The target was an Apple domain of bovine plasma kallikrein, with the sequence: CHRSIYKGIDMRGVNFNASKVRSAKECQERCTNNIHCQFFTYATKTFFSAEYRNTCLLKRSPQGTPTRIKVLSDVESGFSLKAC

The starting binder was a 120-residue nanobody (VHH), with the sequence: QVQLVESGGGLVQAGGSLRLSCAASGFAINANAMAWYRQAPGKQRELVAAIGFGGSTNYADFVKGRFTISRGNAKNTVYLQMNSLSVEDTAVYYCATGDILTYPKDVDYWGQGTQVTVSS

In silico complex, binder last:
Amino acid sequence: CHRSIYKGIDMRGVNFNASKVRSAKECQERCTNNIHCQFFTYATKTFFSAEYRNTCLLKRSPQGTPTRIKVLSDVESGFSLKAC
Amino acid sequence: QVQLVESGGGLVQAGGSLRLSCAASGFAINANAMAWYRQAPGKQRELVAAIGFGGSTNYADFVKGRFTISRGNAKNTVYLQMNSLSVEDTAVYYCATGDILTYPKDVDYWGQGTQVTVSS
């Protein structure tokens, strides 16, 4: 299982939920508690686009892993902890 | 599985209107940036309009207020209302999703496209 939260990394996939949260850890908790969520990206309060700030994006992909990994400032990504 | 299926294209007279639809499955359009692109014969695919998951919109300069992007969250469908069409709008129109508000060429998924033909 992958407990780490990776700063400056956008894990791309299918976003099926967007919600406002206060931290990447809270976003990981939401992903872990959602049966469909495999990984997530959280945009921090300093993200350049105001629309995305404090946003938890819950994600999935057909393979169960990110389709691409992308460097992006002021985001944090990680995996669901369901398998832990 | 993620699918984007465009419809509503066809033949229309110059000055006329069309409404394109993009039905999405396998994901929620209100959690993604969505966009319309077009590609005319012999040209590169270009952004027409985009809508962020929070509702913000962005239009290419050539649109000049003639087109409107919108979404129907209950139908999980994105729309492009195209008015005052001219021959230069003739192209295949594609629905897309990705990080397109930040990086317009950074598309994750494309639809199959729908042909729009404007006759004079």
């Amino acid at each position: 299982c992958h407990r780490s939260i990776y700063k400056g990394i956008d894990m791309r996939g299918v976003n099926f939920n967007a919600s406002k949260v206060r931290s990447a850890k809270e976003c990981q908790e939401r992903c872990t508690n959602n049966i469909h969520c495999q990984f997530f990206t959280y945009a921090t309060k300093t993200f350049f686009s105001a629309e995305y700030r404090n946003t938890c994006l819950l994600k999935r992909s057909p393979q169960g892993t990110p389709t691409r990994i992308k460097v992006l400032s002021d985001v944090e990504s990680g995996f669901s902890l369901k398998a832990c | 599985q993620v699918q984007l299926v465009e419809s509503g294209g066809g033949l229309v007279q110059a000055g006329g209107s069309l409404r394109l639809s993009c039905a999405a499955s396998g994901f929620a359009i209100n959690a993604n940036a969505m966009a319309w692109y077009r590609q005319a014969p012999g040209k590169q695919r270009e952004l027409v309009a985009a809508i962020g998951f929070g509702g913000s919109t962005n239009y290419a300069d050539f649109v000049k207020g003639r087109f409107t992007i919108s979404r129907g969250n209950a139908k999980n469908t994105v729309y492009l209302q195209m008015n005052s069409l001219s021959v230069e709008d003739t192209a295949v129109y594609y629905c897309a999703t990705g990080d397109i508000l930040t990086y317009p060429k950074d598309v994750d998924y494309w639809g199959q496209g729908t042909q729009v033909t404007v006759s004079s």

Residues were numbered sequentially along each chain, without an antibody scheme. All structures and binding effects were computed rather than measured, and may be mistaken.

The site comprised several target strands, a helical segment bearing E51 and Y52, and nearby loops. In the starting design, CDR1 lay against target V14 to N17, while CDR2 hydrogen-bonded to target E51 and rested on A18, Y52 and T55. CDR3 reached target F48 and L72, and its aspartates formed salt bridges with target R12, R68 and K70.

F53I in CDR2 and L101P in CDR3, when placed in the starting design, were predicted to shift binding very favorably. Binder I53 gave up the phenylalanine's contacts with target A18 and T55 but kept Y52 and the backbone hydrogen bond to E51. P101 settled against target Y52, which the leucine had only grazed, and binder D99 gained a salt bridge to target K59. Proline may have steadied CDR3, although neither replacement was isolated. This variant became the running best.

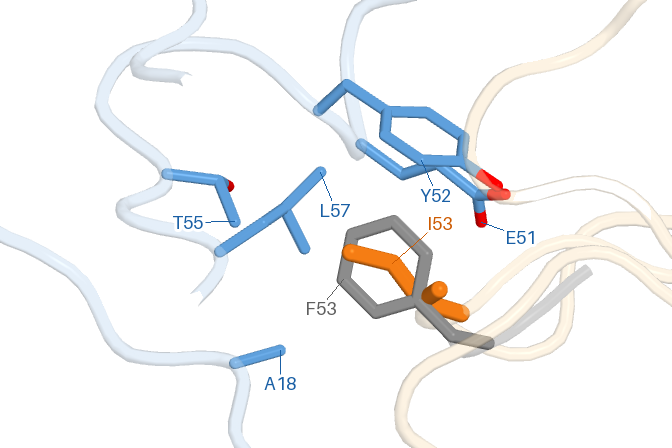
F53I is shown near target A18, E51, Y52, T55 and L57, with the old side chain gray, the new one orange and target residues blue. Each close-up shows one of several predicted models, with close polar atoms joined by dashes; the text counts only contacts that most of the models share.

I29V and A33F in CDR1, with G54F in CDR2, improved predicted binding. Glycine had offered only a backbone hydrogen bond to target E51, whereas F54 kept that bond and laid its ring against target A18, K20, E51 and T55. V29 made no lasting contact and F33 only brushed target Y52, so surface buried by F54 was the likeliest explanation. All three replacements were carried forward.

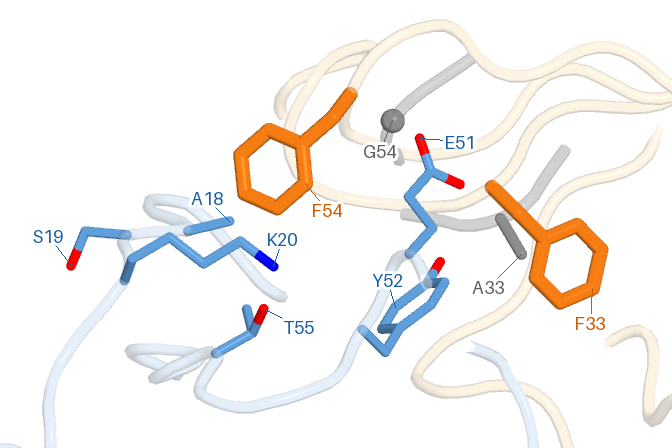
G54F and A33F are shown with target A18, K20, E51, Y52 and T55.

N32E in CDR1 and D99H in CDR3 were expected to lower affinity sharply. E32 still touched target N15 but lost the asparagine's hydrogen bonds to its backbone and side chain. H99 hydrogen-bonded to target D10, R12 and K59, but the salt bridge to K59 was gone. Removing the like-charge pairing with target D10 apparently did not repay these losses, and the running best was retained.

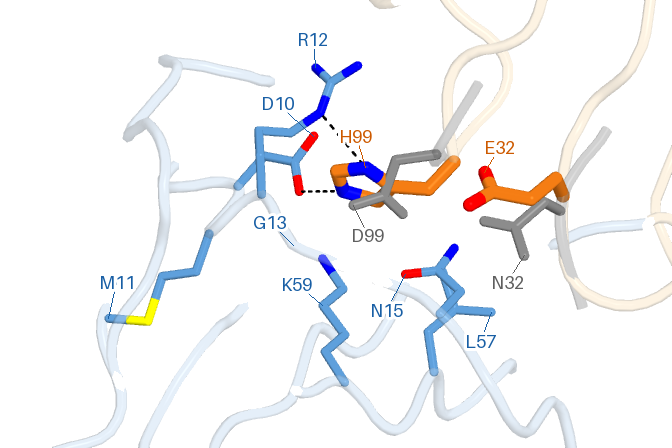
D99H and N32E are shown with target D10, R12, G13, N15 and K59.

N32L and F54H, when placed in the running best, shifted computed binding very unfavorably. L32 stayed against target N15, but its nonpolar side chain could not reproduce the amide's hydrogen bonds. The smaller, more polar H54 kept target K20 and E51 while losing A18 and T55. Either loss could have contributed, and neither replacement was kept.

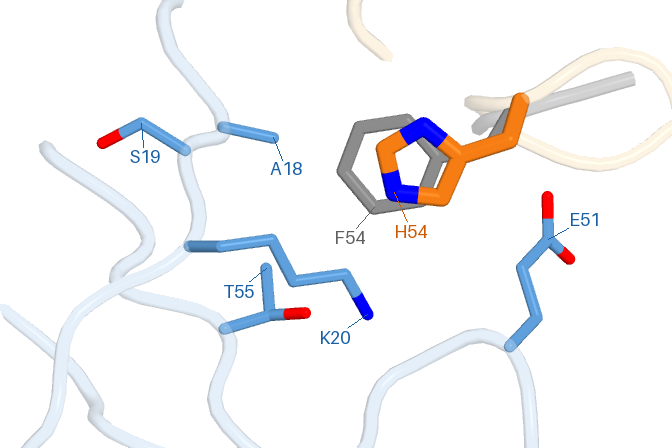
F54H is shown with target A18, K20, E51 and T55.

F33A, I53F and F54G, all reversions to starting residues, greatly weakened predicted binding. F53 spread across target A18, E51, Y52 and T55, but G54 retained only its backbone bond to E51, and position 33 remained marginal. In this setting, a ring at binder position 53 seemed a poor substitute for one at 54. The variant was discarded.

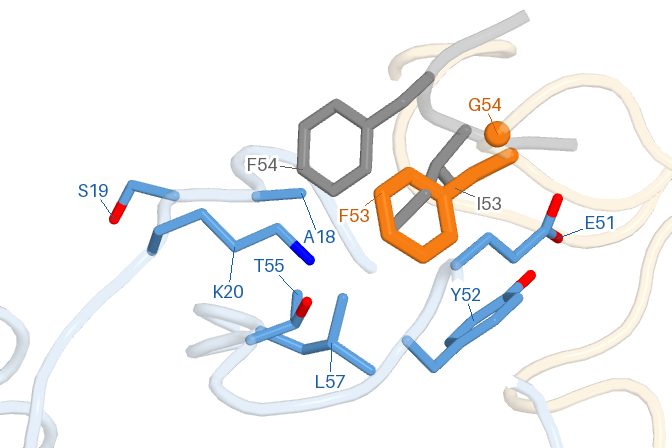
I53F and F54G are shown with target A18, K20, E51, Y52 and T55.

F27L, A28S and N30F in CDR1, with G52H in CDR2, were expected to leave affinity about intact. S28 lost the alanine's contact with target F16, while positions 27 and 30 had little contact before or after. Binder H52 leaned on and hydrogen-bonded to target Y52, but binder I100 lost its contact with that tyrosine. Gains and losses may have cancelled, and the running best stood.

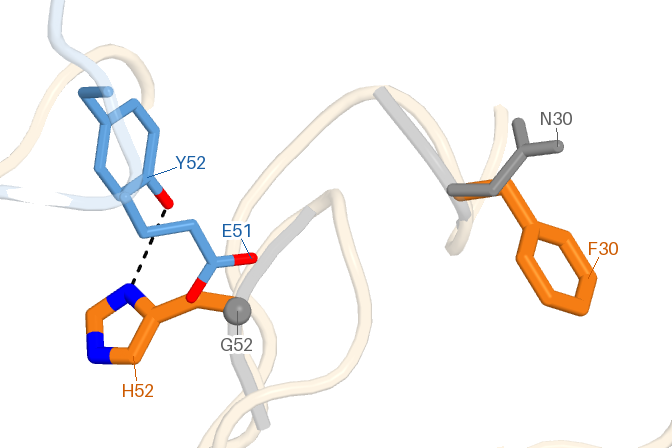
G52H and N30F are shown with target E51 and Y52.

A31L alone, when placed in CDR1 of the running best, shifted modelled binding unfavorably. Alanine had nestled against target N15, F16 and N17, whereas leucine kept only F16 and the backbone bond to N15. Neighboring binder N32 also lost its bond to the backbone of target N15, suggesting that the added bulk displaced the loop in this background. The variant was set aside.

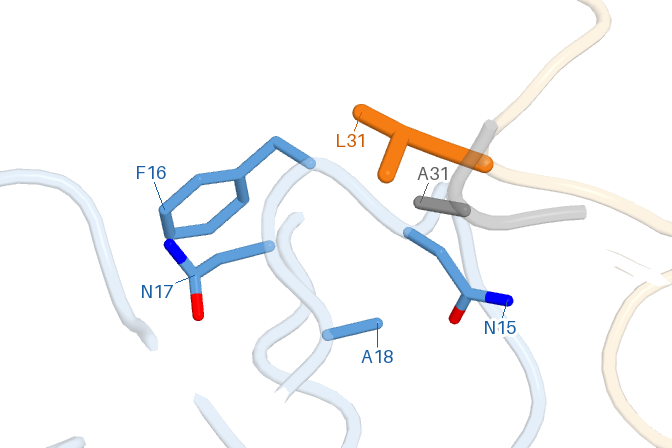
A31L is shown with target N15, F16, N17 and A18.

N30S and A31L in CDR1, with Y103R and K105L in CDR3, improved computed binding. This time L31 lay along target N15 to A18, and binder N32 kept its bonds. R103 rested against target F48, which the tyrosine had scarcely reached, while S30 and L105 made no persistent contact. Since A31L alone had been unfavorable, its companions, perhaps the adjacent S30, may have helped the leucine fit. All four entered the running best.

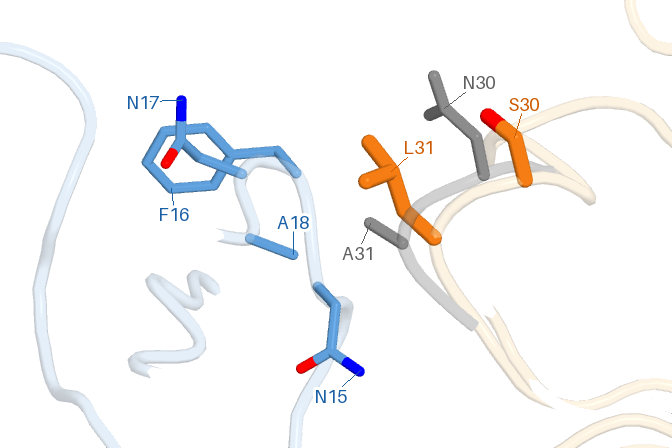
A31L and N30S are shown with target N15, F16, N17 and A18.

N32T, F33M, G52Y and I53M in the binder were expected to leave affinity essentially unchanged. T32 lost the asparagine's hold on target N15, and M33 made no stable contact. The new binder tyrosine met target Y52, and M53 reached target A18, Y52 and L57, although CDR2 lost backbone bonds to E51. Added nonpolar contact may have offset the lost hydrogen bonds. The replacements were not adopted.

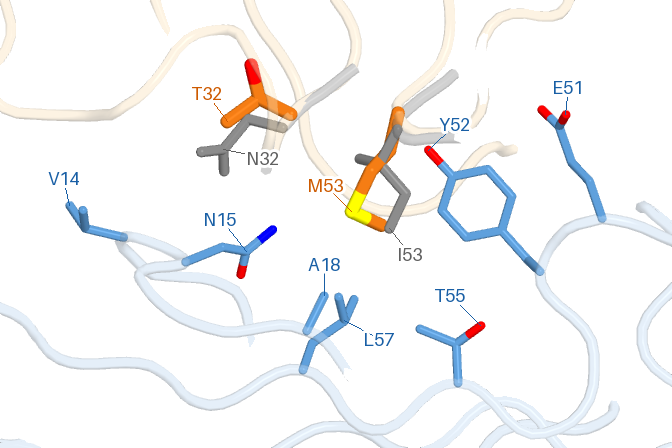
I53M and N32T are shown with target N15, A18, E51, Y52 and L57.

I100Q and T102F, when placed in CDR3 of the running best, caused a large unfavorable shift in predicted binding. I100 had sat against target F47, Y52 and L57 with a backbone bond to R12, whereas Q100 touched only target L72. F102 spread onto target F47, F48 and Y52, but apparently could not make up for a polar residue replacing the isoleucine at this hydrophobic patch. Both were dropped.

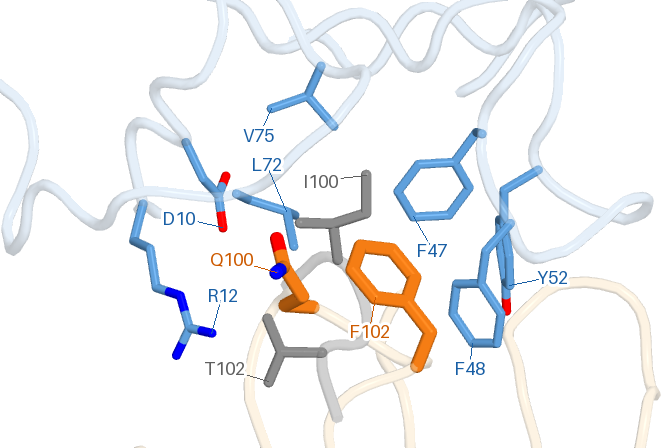
I100Q and T102F are shown with target R12, F47, F48, Y52 and L72.

D99Q and T102W greatly weakened modelled binding. Q99 hydrogen-bonded to target G13, N15 and K59 but, being neutral, could not keep the K59 salt bridge. W102 lay against target R12, abandoning the threonine's contact with L72. The result suggested a preference for negative charge at 99, a small residue at 102, or both. The running best was unchanged.

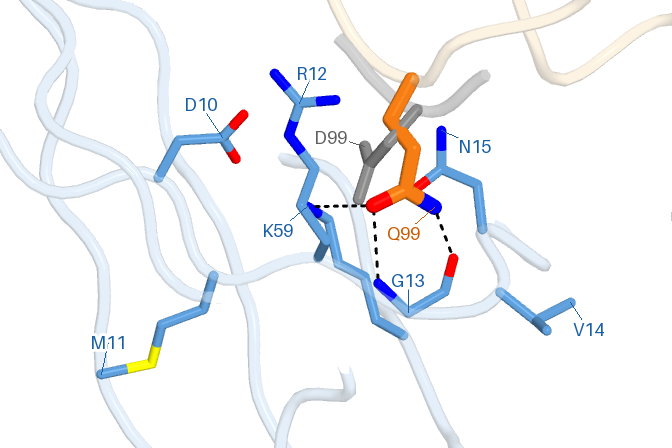
D99Q is shown with target D10, R12, G13, N15 and K59.

P104G in CDR3 was expected to lower affinity substantially. Neither residue made sustained contact with the target, and the hydrogen bonds lost from binder I53 and S56 to target E51 belonged to another loop, so local contacts did not explain the result. Proline restricts the backbone and glycine frees it, so P104 probably helped hold CDR3 in shape. The proline was retained.

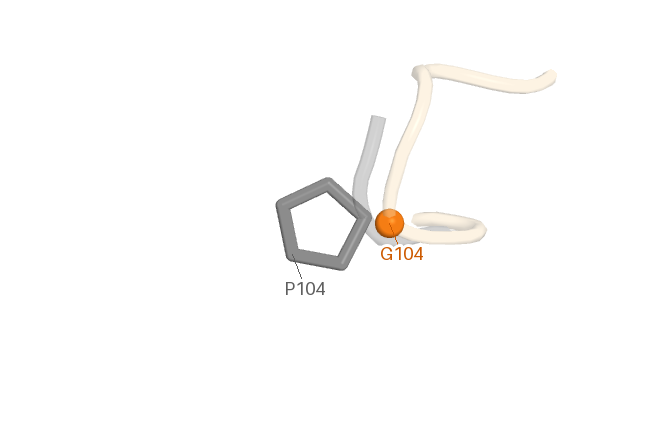
P104G is shown with no target residue close enough to be drawn.

L31I, P101Y and T102W, when placed in the running best, shifted predicted binding very unfavorably. The β-branched I31 kept target N15 and F16 but lost N17 and A18. Y101 left target Y52 for F47 and L72, and W102 moved from target L72 to F48. CDR2 also lost backbone bonds to target E51, so the large aromatics may have disturbed the binder's seating. None was carried forward.

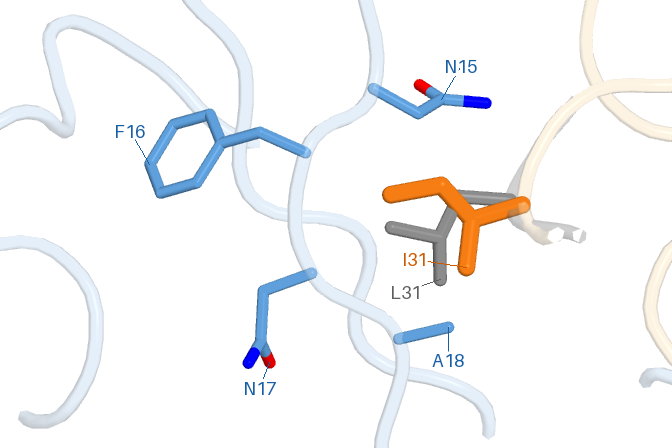
L31I is shown with target N15, F16, N17 and A18.

I53P and F54L in CDR2, with G98S and R103W in CDR3, severely weakened computed binding. P53 lost the backbone bonds to target E51 and Y52, consistent with proline's constrained geometry and missing amide hydrogen. L54 no longer reached target K20 or T55, and W103 lost target F48. A new hydrogen bond from S98 to target R12 seemingly did not compensate, and the variant was discarded.

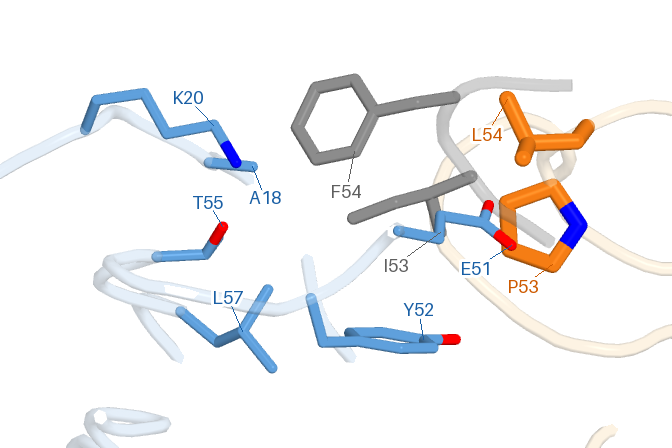
I53P and F54L are shown with target K20, E51, Y52 and T55.

L31D, S56R, I100Y and P101F, spanning all three CDRs, were expected to lower affinity greatly. D31 retained only target F16, and R56 lost the serine's side-chain bond to target E51. Y100 still covered the hydrophobic patch but traded a backbone bond to target R12 for a hydrogen bond to D10, while F101 left target F48 and Y52 for R12. No single cause could be assigned, and the running best stood.

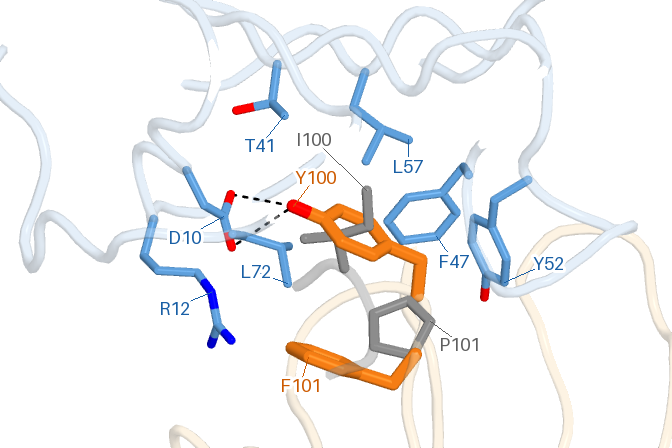
I100Y and P101F are shown with target D10, R12, F47, Y52, L57 and L72.

G98A, when placed in CDR3 of the running best, shifted predicted binding favorably. Alanine, like glycine, only grazed target R12, but contacts around it changed. Binder D99 gained a salt bridge to target R12 and a backbone bond to N15, and binder F33 closed onto target Y52. The earlier bonds from D99 to target G13 and N15, and from binder I100 to R12, were lost. The methyl group probably acted through loop conformation. This variant became the running best.

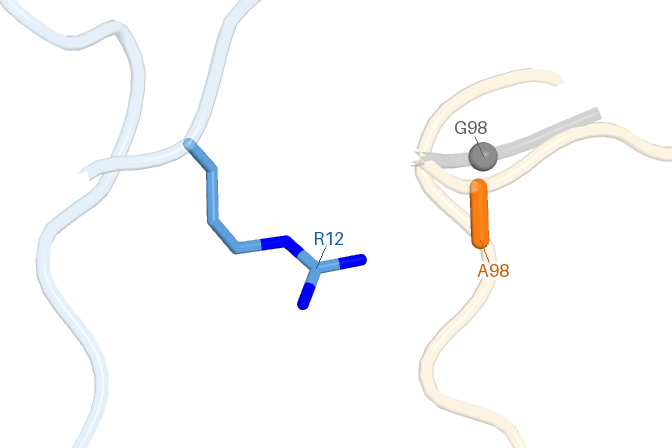
G98A is shown with target R12.

L31F, N32M, G52R and F54K had little net effect on modelled binding. F31 extended to target A18, and M32 touched target V14 and N15 without the asparagine's hydrogen bonds. Binder R52 bonded to target S49 and lay along E51 and Y52, whereas K54 lost target T55 and brought positive charge near K20. These changes plausibly balanced, and none was kept.

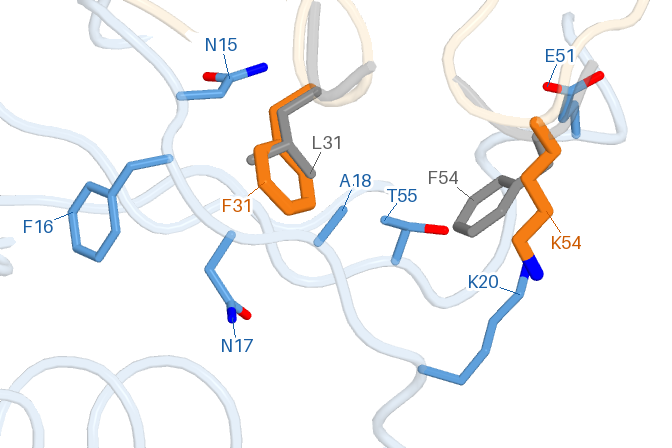
L31F and F54K are shown with target N15 to A18, K20, E51 and T55.

G26Y, G55Y and R103V, one in each CDR, were expected to leave affinity roughly intact. Y26 reached target V14 and P62, binder Y55 gained contact and a backbone bond with target E51, and V103 preserved the contact with target F48. Binder I100 slipped from target Y52, which may have helped cancel these gains. The running best was retained.

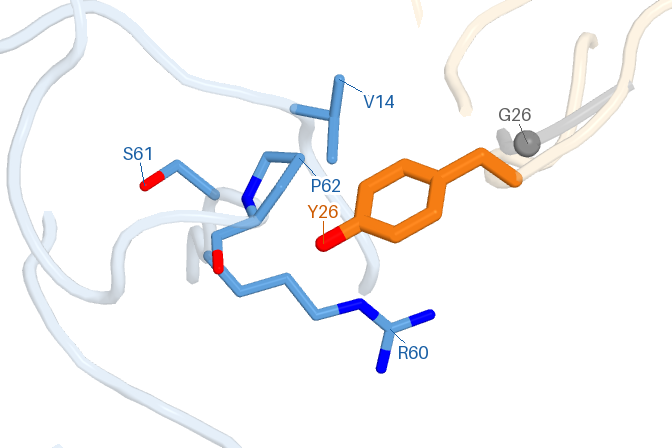
G26Y is shown with target V14, R60, S61 and P62.

The best design overall carried I29V, N30S, A31L, A33F, F53I, G54F, G98A, L101P, Y103R and K105L. It was predicted to bind far better than the start, with a confidently modelled interface, and had the sequence: QVQLVESGGGLVQAGGSLRLSCAASGFAVSLNFMAWYRQAPGKQRELVAAIGIFGSTNYADFVKGRFTISRGNAKNTVYLQMNSLSVEDTAVYYCATADIPTRPLDVDYWGQGTQVTVSS

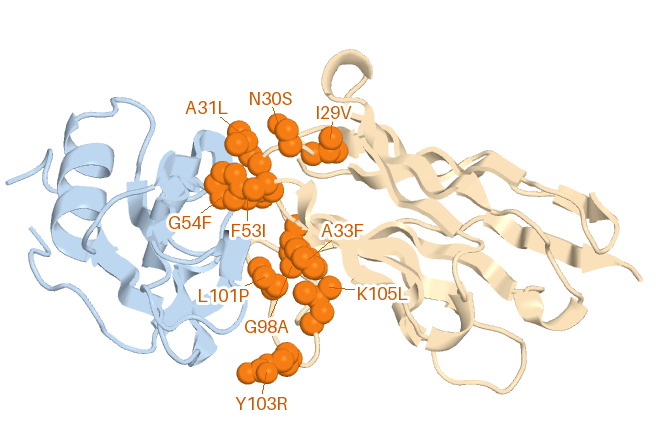
The final complex is shown with the target pale blue, the binder pale orange and side chains that differ from the start as orange spheres.

Taken together, the predictions favored a CDR3 that matched both the charged and the hydrophobic parts of the site. Aspartates at binder positions 99, 106 and 108 paired with the basic group of target R12, K59, R68 and K70, while compact, nonpolar I100 and P101 covered the patch formed by target F47, Y52 and L57. Single replacements supported alanine over glycine at 98 and proline over glycine at 104, probably for loop shape, since neither made much contact.

In CDR2, the predictions favored an aliphatic residue at 53 against target Y52, phenylalanine at 54 across target K20, E51 and T55, and a backbone able to hydrogen-bond to the helical segment. In CDR1, they favored asparagine at 32 to bond with target N15, and leucine at 31 only with accompanying replacements. N32 and F54 could be exchanged without net predicted loss in variants that added contacts elsewhere, including at binder position 52.

The predictions argued most directly against glycine at 104. Loss of the charge at 99, glutamine or tyrosine at 100, large aromatics at 101 or 102, proline at 53 and aspartate at 31 also appeared best avoided, although each was seen only alongside other replacements.